Engineer: What are we looking at? I have a nanobody against a TusA-related sulfurtransferase, possibly just one domain of it. Residues are numbered sequentially along each chain, so binder numbers are not antibody-scheme numbers.
Target: MSPESPEPTEPPDQPEPPVVDARGLRCPLPVIRLAQAAKDLPAGALVEVWATDPAARADVPAWCRMRGHELVATTELDQGTDGAHTAYRVRLGG
Starting binder: EVQLVESGGGLVQAGGSLRLSCAASGSIFSKSDLGWYRQAPGKQRVVVASIFDDGFAMYSNSVKGRFTISRDNAKNTVYLQMNSLKPEDTAVYYCWLDDENYNFYWGQGTQVTVSS

A model of the two together, with the target as the first chain:
Amino acid sequence: MSPESPEPTEPPDQPEPPVVDARGLRCPLPVIRLAQAAKDLPAGALVEVWATDPAARADVPAWCRMRGHELVATTELDQGTDGAHTAYRVRLGG
Amino acid sequence: EVQLVESGGGLVQAGGSLRLSCAASGSIFSKSDLGWYRQAPGKQRVVVASIFDDGFAMYSNSVKGRFTISRDNAKNTVYLQMNSLKPEDTAVYYCWLDDENYNFYWGQGTQVTVSS
Repeated sequence: MSPESPEPTEPPDQPEPPVVDARGLRCPLPVIRLAQAAKDLPAGALVEVWATDPAARADVPAWCRMRGHELVATTELDQGTDGAHTAYRVRLGG
Repeated sequence: EVQLVESGGGLVQAGGSLRLSCAASGSIFSKSDLGWYRQAPGKQRVVVASIFDDGFAMYSNSVKGRFTISRDNAKNTVYLQMNSLKPEDTAVYYCWLDDENYNFYWGQGTQVTVSS
């Protein structure tokens, strides 16, 4: 057993946000499922939705604007088996 | 099973107005999220407007300021007031309902045609 401290495998203060997997769901479902997940989370929490329907590019920012949430990142992902999708990361407001 | 029946579509000249209605059967309406999407021939469906169970509404950028969604829980009915209509608004409009258990329903659609 090695006594040397291995490098940390992941940052200690970077929690993985809950992920709402809405890939393959068509409008309006990605934003609806995101909104439902948000009901269980406190203000300041992060939540992420994964969507393939291009309507989510308009729907998620609109929902954030109207609810007082912040869209903190939009990431285009190409996942081989799962194909391309977009991840929308949101910080919930109060 | 929830049934949704749209009405109020038709032919209207550009700049005109229409009011769409969607009546829902069943007792789940007041706890459901509702909305409208539209689909033009050969195109993907796109969200027009949504209204959540708490009455909070959101709109696509293409209709914001021109369309208003509202709900009447006593009548189990969701409405879409469509003002300043443009030929680009021509589509079949579908209402939808998503209940508290994630069961999703949509209607048969109503045609809206906006002539130039």

Analyst: Both structures and outcomes are computed, not measured: the effect of each sequence change is inferred from how a structure prediction model rates the interface. In the starting model, the nanobody covers two target helices and the loop before the first. The target offers greasy side chains there (Leu29, Val31, Ile32, Trp63, Met66) among basic ones (Arg33, Lys39, Arg67).

Engineer: And which binder residues meet them?

Analyst: In CDR2, binder Asp53 and Asp54 form salt bridges with target Lys39 and Arg67, while binder Phe56 and Met58 cover the Trp63 and Met66 area. In CDR3, Trp96 lies against Pro28 and Ile32, Asp98 pairs with Arg33, Tyr102 reaches Arg33 and Gln36, and Phe104 meets Pro28 and Leu29. From the framework, Val47 touches the loop, and Arg45 sits near target Arg26, a like charge.

Engineer: The first candidate has one edit in CDR1, Asp33 to Ala. What does the aspartate do?

Analyst: Little; it only comes near target Gln36. The edit is predicted to be advantageous, so Ala33 is carried forward into the current lead. The alanine packs against Ile32, and binder Arg45 is no longer close to Arg26. A small apolar side chain probably suits Ile32 better than a charged one.

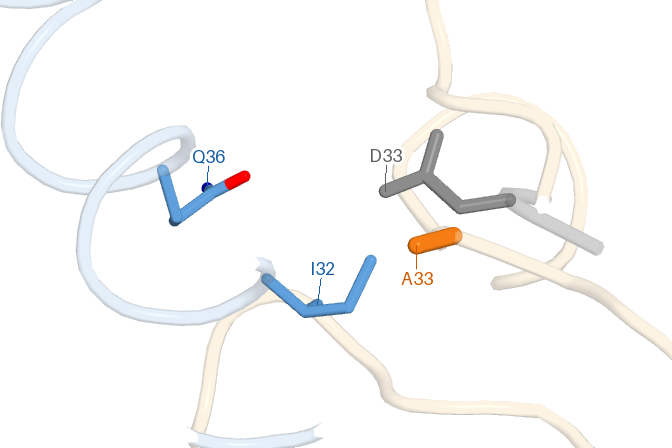
Close-up of Asp33 to Ala, with the old side chain in gray, the new one in orange and target residues Ile32 and Gln36 in blue. Dashes in these pictures mark polar contacts in a single prediction; a bond that most other predictions lack is treated as absent in the text.

Engineer: Next, in CDR2, Met58 to Leu on that lead.

Analyst: In the current lead, Met58 sits at the edge of Asp59, Ala62 and Trp63 without firm contact. The edit is predicted to diminish binding, and the lead keeps Met58. Leu58 comes near Val31 only. Phe56 gains contact with Trp63, but that doesn't appear to compensate. Leucine is the shorter side chain, which may explain the lost reach.

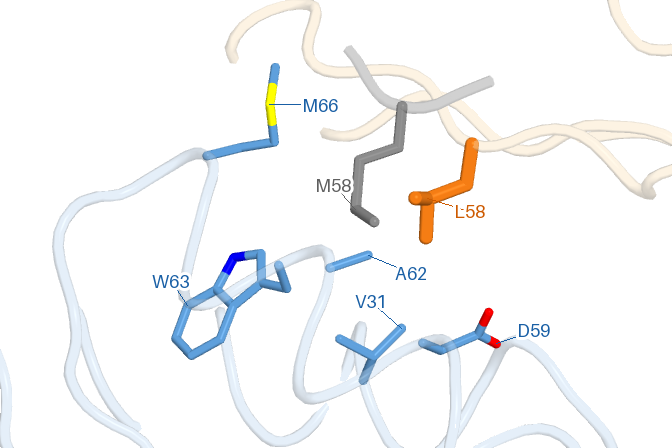
Close-up of Met58 to Leu, with target residues Val31, Asp59, Ala62, Trp63 and Met66 drawn.

Engineer: Now a candidate with two CDR3 edits, Glu100 to Pro and Tyr102 to Gln.

Analyst: Glu100 is merely near Gln36. Tyr102 does more: its backbone hydrogen-bonds to Arg33, and it packs against Arg33 and Gln36. Predicted affinity increases, and both edits join the lead. Yet the direct contacts don't explain why: Pro100 is still only near Gln36, and Gln102 keeps just the packing against Arg33. The gains lie in CDR2, where Phe52 now meets Val31 and Phe56 meets Trp63. The edits came together, so neither can be credited alone.

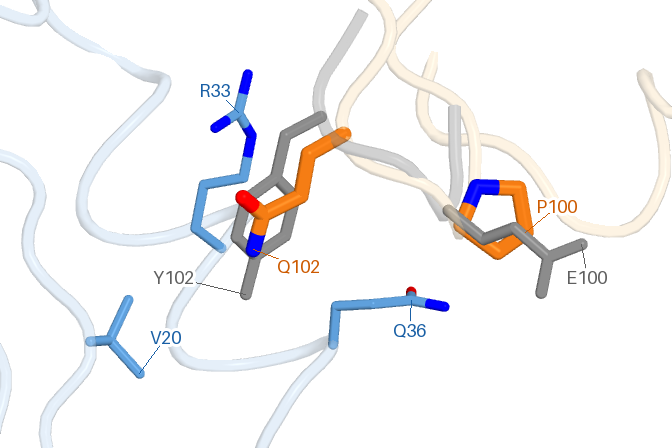
Close-up of Tyr102 to Gln and Glu100 to Pro, with target residues Val20, Arg33 and Gln36 drawn.

Engineer: Another pair: Ile28 to Thr in CDR1 and Asp98 to Tyr in CDR3.

Analyst: Ile28 has no steady contact with the target. Asp98 packs against Leu29 and Ile32 and holds a salt bridge with Arg33. Together the edits are predicted to be harmful, so the lead stays as it was. That isn't obvious from the contacts: Tyr98 touches Leu29, Ile32, Arg33 and Gln36, and hydrogen-bonds to Arg33. One possible cost is the loss of negative charge opposite that arginine.

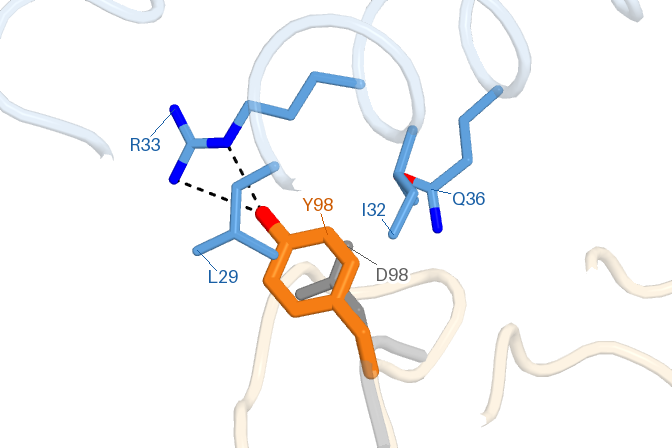
Close-up of Asp98 to Tyr, with target residues Leu29, Ile32, Arg33 and Gln36 drawn.

Engineer: What about Phe56 to Asn in CDR2, together with Pro100 to Ile in CDR3?

Analyst: Phe56 lies against Trp63, Met66 and Arg67, while Pro100 is only near Gln36. The pair is predicted to be tolerated, with no real change either way, and it is not carried forward. Asn56 keeps only Met66. Against that, Ile100 makes a backbone hydrogen bond to Gln36, and both Phe52 and Met58 pick up Met66. Those gains may offset the lost aromatic contact.

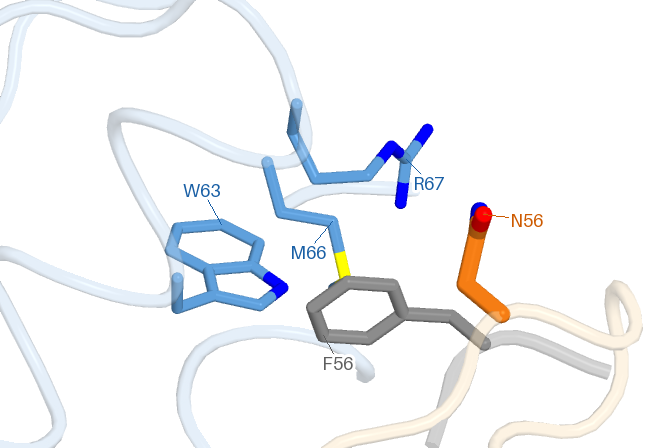
Close-up of Phe56 to Asn, with target residues Trp63, Met66 and Arg67 drawn.

Engineer: Back to position 98, with a single edit: Asp98 to Leu.

Analyst: The lead still has aspartate there, against Leu29 and Ile32 and paired with Arg33. The edit is predicted to be severely damaging, and the lead keeps Asp98. The model no longer places this binder with any confidence, so there are no new contacts to interpret. Leucine could suit the greasy neighbors, but it offers nothing polar to Arg33, a likely part of the problem.

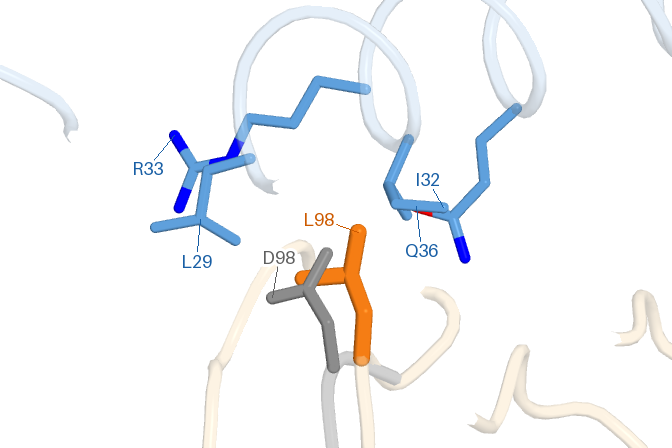
Close-up of Asp98 to Leu, with target residues Leu29, Ile32, Arg33 and Gln36 drawn.

Engineer: Then a conservative one in CDR2, Asp53 to Glu.

Analyst: Asp53 forms a salt bridge with Lys39. The edit is predicted to be harmless, roughly level with the current lead, which is retained. Glu53 makes the same salt bridge, and Pro100 gains a backbone hydrogen bond to Gln36. The preserved charge probably matters more here than the extra length.

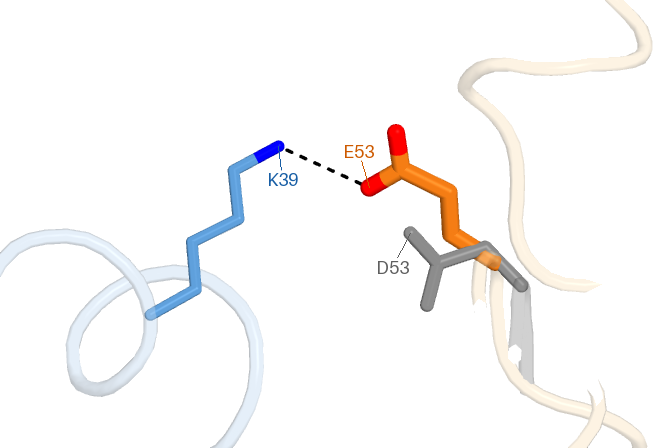
Close-up of Asp53 to Glu, with target residue Lys39 drawn.

Engineer: Position 56 again, alone this time: Phe56 to Val.

Analyst: The phenylalanine covers Trp63, Met66 and Arg67. Its replacement by valine is predicted to be tolerated, with no clear gain or loss, and the lead keeps Phe56. Val56 still reaches Met66 and Arg67 but gives up Trp63, as a smaller side chain might. Met58 gains contact with Met66, which may make up the difference.

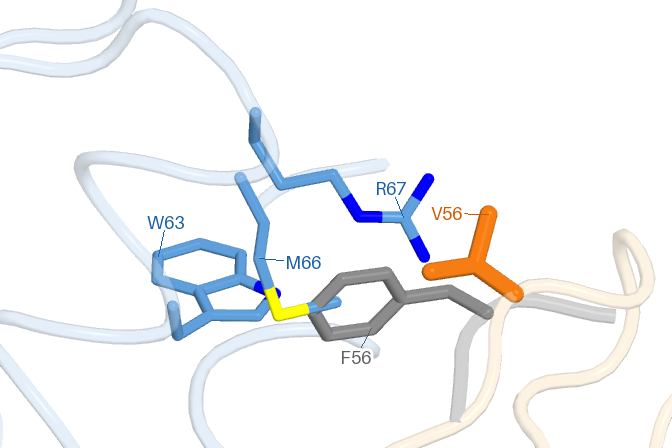
Close-up of Phe56 to Val, with target residues Trp63, Met66 and Arg67 drawn.

Engineer: At the end of CDR3, Phe104 to Tyr adds just a hydroxyl. How does that fare?

Analyst: Phe104 packs against Leu29. Predicted affinity decreases, so Phe104 stays. Tyr104 makes the same contact with Leu29, so the contact picture doesn't explain the drop. The added polar group may be unwelcome beside a greasy side chain, but that is only a guess.

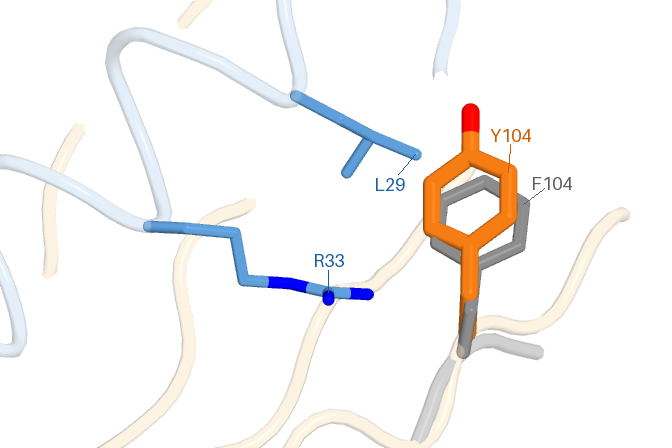
Close-up of Phe104 to Tyr, with target residues Leu29 and Arg33 drawn.

Engineer: The next candidate combines Asp98 to Tyr with Phe104 to Asp.

Analyst: As before, Asp98 touches Leu29 and Ile32 and pairs with Arg33, and Phe104 rests on Leu29. The combination is predicted to boost binding strongly, and both edits enter the lead. Tyr98 keeps Leu29 and Ile32 and hydrogen-bonds to Arg33. Asp104 has no steady target contact. Elsewhere, Trp96 gains Leu29 and Gln102 gains a hydrogen bond to Gln36, while framework Tyr37 loses Pro28.

Engineer: But Tyr98 was in a losing candidate earlier.

Analyst: Yes, with Phe104 still present and Thr28 alongside. Here an acid returns to CDR3 as Asp98 leaves, which may keep useful negative charge near Arg33. The contacts alone can't divide the credit between the two edits.

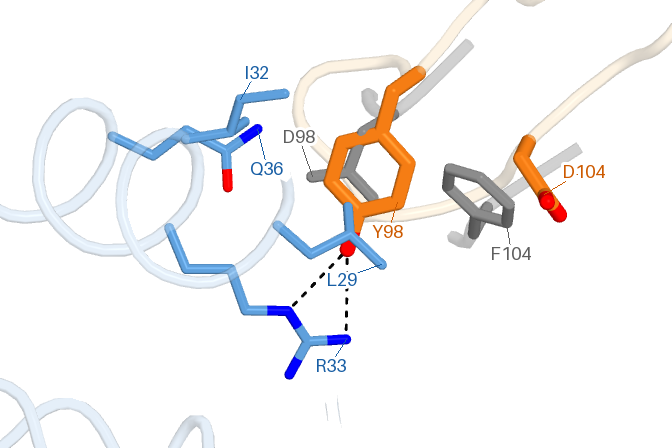
Close-up of Asp98 to Tyr and Phe104 to Asp, with target residues Leu29, Ile32, Arg33 and Gln36 drawn.

Engineer: On this new lead, Asp54 to Phe in CDR2 with Pro100 to Gly in CDR3.

Analyst: Asp54 holds the salt bridge with Arg67, and Pro100 is only near Gln36. Together these edits are predicted to be extremely harmful, and neither is kept. The binder again has no reliable placement, so its new contacts can't be read. Losing the charge opposite Arg67 is a plausible contributor, but the glycine can't be ruled out.

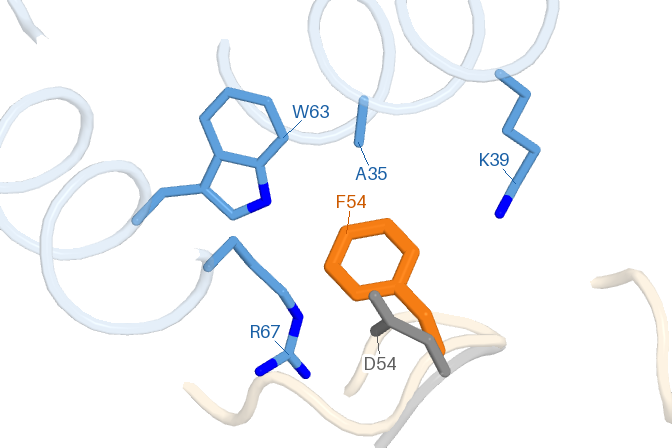
Close-up of Asp54 to Phe, with the variant laid onto the earlier design's pose and target residues Ala35, Lys39, Trp63 and Arg67 drawn.

Engineer: Trp96 to Phe in CDR3 swaps one aromatic for another. Does the current lead accept it?

Analyst: Trp96 spans Pro28, Leu29 and Ile32. The edit is predicted to diminish binding drastically, and the tryptophan remains. Phe96 holds on to Pro28 alone, and Gln102 loses its hydrogen bond to Gln36. The smaller ring probably can't cover the same greasy patch.

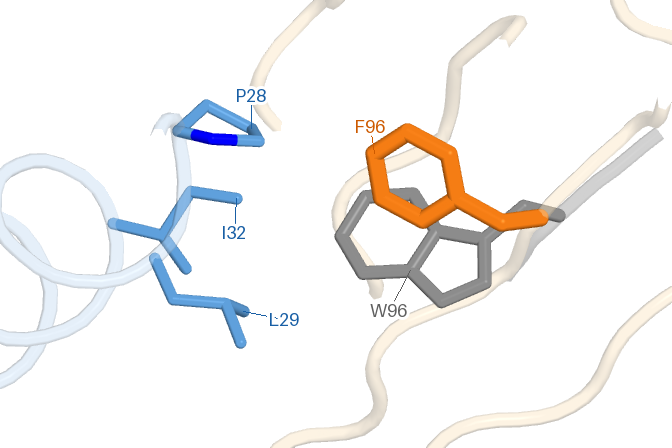
Close-up of Trp96 to Phe, with target residues Pro28, Leu29 and Ile32 drawn.

Engineer: Two CDR2 edits together: Phe52 to Gln and Phe56 to Ile.

Analyst: Phe52 packs against Val31, Ile32, Ala35 and Trp63; Phe56 covers Ala62, Trp63, Met66 and Arg67. The pair is predicted to be harmless, with little change overall, and the lead is left alone. Gln52 stays near the same four residues but only loosely. Ile56 keeps Met66 and Arg67, and Met58 gains Met66. The retained apolar contact around Met66 may help this candidate hold level.

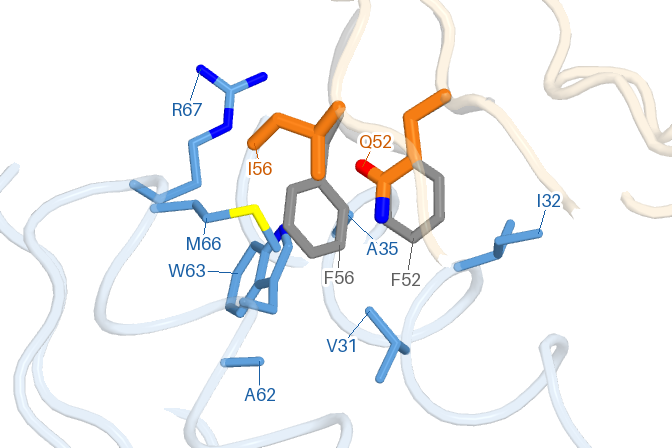
Close-up of Phe56 to Ile and Phe52 to Gln, with target residues Val31, Ile32, Ala35, Ala62, Trp63, Met66 and Arg67 drawn.

Engineer: And Phe52 to Pro with Gly55 to Ile?

Analyst: Phe52 has the four contacts just described, and Gly55 is only near Arg67. Predicted affinity decreases, and neither edit is adopted. Pro52 keeps Val31 and Ile32 but loses Ala35 and Trp63. Ile55 does gain Met66 and Arg67. Meanwhile Asp53 trades its Lys39 salt bridge for one with Arg67 and adds a hydrogen bond to Trp63, Phe56 loses Arg67, and Gln102 loses its bond to Gln36. The gains seem not to repay the losses, though the two edits can't be separated.

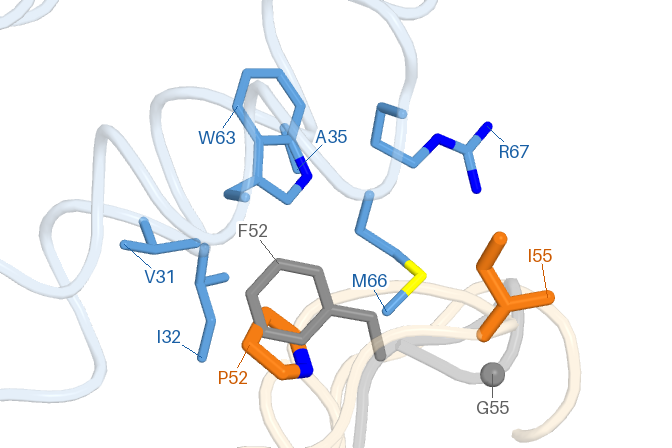
Close-up of Phe52 to Pro and Gly55 to Ile, with target residues Val31, Ile32, Ala35, Trp63, Met66 and Arg67 drawn.

Engineer: Now that Tyr98 is in the lead, how does Tyr98 to Ser do?

Analyst: Tyr98 lies against Leu29 and Ile32 and hydrogen-bonds to Arg33. Its loss is predicted to be severely damaging, so Tyr98 stays. Ser98 only comes near Leu29, Arg33 and Gln36, and Gln102 loses Gln36. Asp104 forms a salt bridge with Arg33, but that doesn't rescue the design. Serine is polar but probably too small to cover the greasy neighbors.

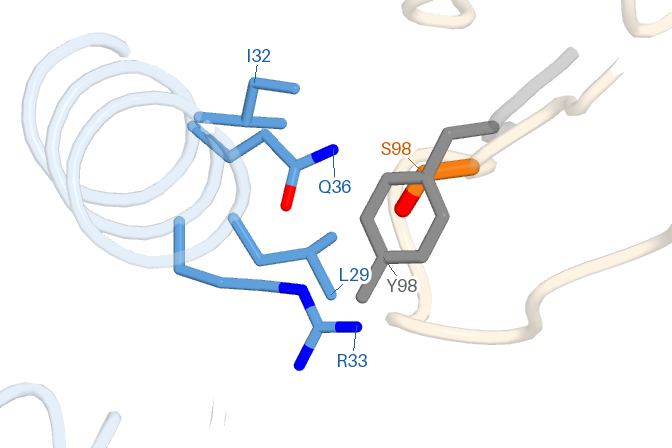
Close-up of Tyr98 to Ser, with target residues Leu29, Ile32, Arg33 and Gln36 drawn.

Engineer: The next candidate has Asp53 to Ser in CDR2 and Gln102 back to Tyr in CDR3.

Analyst: Asp53 pairs with Lys39, and Gln102 hydrogen-bonds to Arg33 and Gln36 while packing against Arg33. The two edits are predicted to diminish binding greatly, and the lead keeps both original residues. Ser53 is merely near Lys39, and Tyr102 retains only the packing against Arg33. Asp54 gains a backbone hydrogen bond to Arg67, but Val47 loses Cys27 and Phe56 loses Arg67. A lost charge pair and lost hydrogen bonds both fit the result; their shares are unknown.

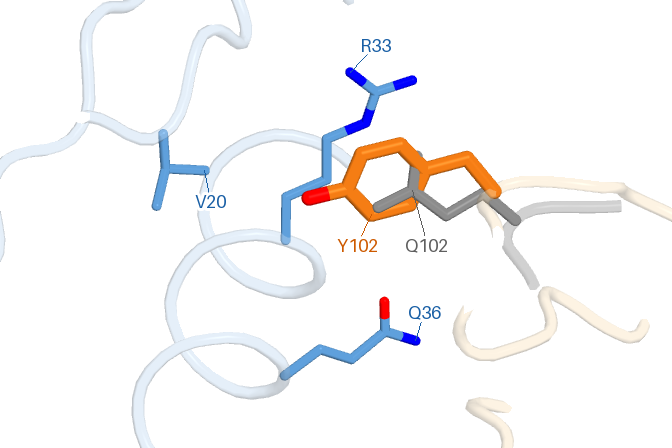
Close-up of Gln102 to Tyr, with target residues Val20, Arg33 and Gln36 drawn.

Engineer: Ala33 to Pro in CDR1, combined with Asp104 to Tyr in CDR3?

Analyst: Ala33 packs against Ile32, and Asp104 has no steady target contact. The pair is predicted to be highly damaging, and the lead doesn't change. Pro33 still meets Ile32, and Tyr104 gains Leu29. However, Trp96 loses Leu29, and Gln102 loses its contacts with Arg33. Removing the acid at 104 may disturb CDR3, but the proline could equally be at fault.

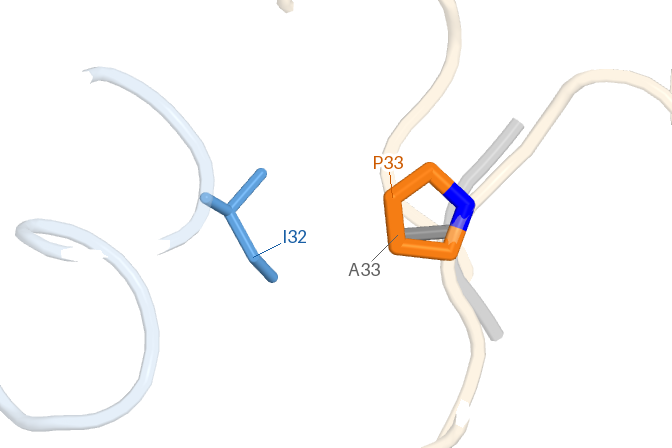
Close-up of Ala33 to Pro, with target residue Ile32 drawn.

Engineer: Position 56 once more: Phe56 to Tyr.

Analyst: Phe56 packs against Ala62, Trp63, Met66 and Arg67. The edit is predicted to be helpful, and Tyr56 replaces it in the lead. The tyrosine keeps all of those except Ala62, and its side chain hydrogen-bonds to the backbone of Trp63. Phe52 loses Trp63 in exchange. Keeping the aromatic ring while adding a polar partner is the likely benefit.

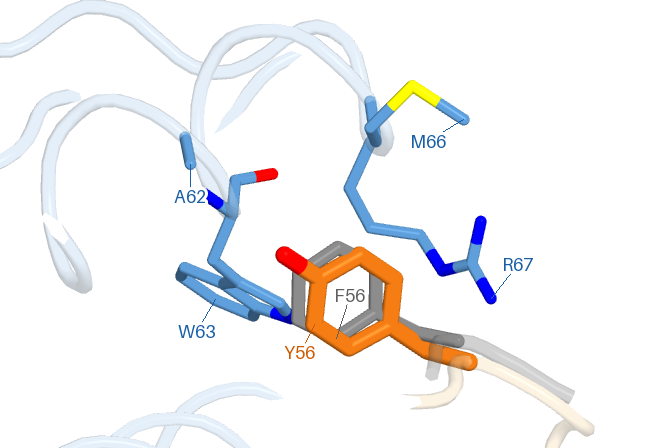
Close-up of Phe56 to Tyr, with target residues Ala62, Trp63, Met66 and Arg67 drawn.

Engineer: So where does that leave us?

Analyst: That last candidate is the overall best, predicted to bind far better than the starting design. It carries Ala33, Tyr56, Tyr98, Pro100, Gln102 and Asp104.
Final binder: EVQLVESGGGLVQAGGSLRLSCAASGSIFSKSALGWYRQAPGKQRVVVASIFDDGYAMYSNSVKGRFTISRDNAKNTVYLQMNSLKPEDTAVYYCWLYDPNQNDYWGQGTQVTVSS

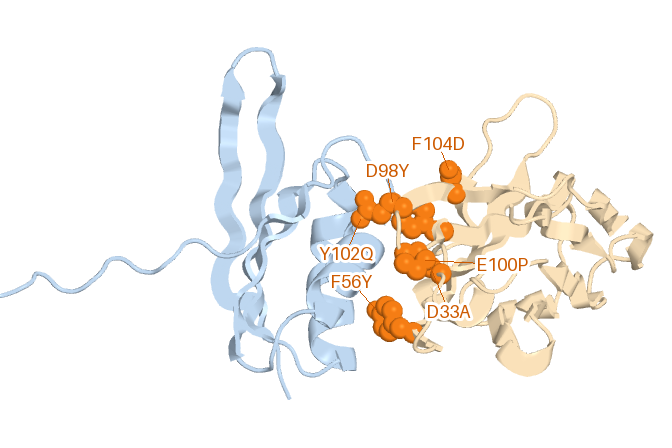
The whole final complex, with the target in pale blue, the binder in pale orange and the side chains that differ from the start as orange spheres.

Engineer: What does this target want from a binder, then?

Analyst: The predictions favor broad apolar cover flanked by well-placed polar and acidic groups. Trp96 is the clearest apolar anchor, spanning Pro28, Leu29 and Ile32; even phenylalanine falls far short. Position 98 needs both size and polarity: tyrosine excels beside Asp104, while serine in its place and leucine in the earlier aspartate background both fare badly.

Engineer: And the acids?

Analyst: Position 53 favors an acid facing Lys39, since glutamate matches aspartate. Asp54 is worth keeping opposite Arg67, though its only replacement came with another edit. Asp104 also looks worth keeping despite lacking steady contact, but every edit involving it came in a pair.

Engineer: Where is there room to vary?

Analyst: Position 56 tolerates valine alone, and asparagine or isoleucine in pairs, but tyrosine is the one that improves it. Met58 is preferred over leucine. At 33, small alanine beats aspartate, and proline is doubtful. Gln102 looks better than tyrosine, though never tested alone. At 52, glutamine passes in a pair and proline is suspect. What to avoid, on these predictions, is shrinking Trp96 or Tyr98, or giving up the acids that face Lys39 and Arg67.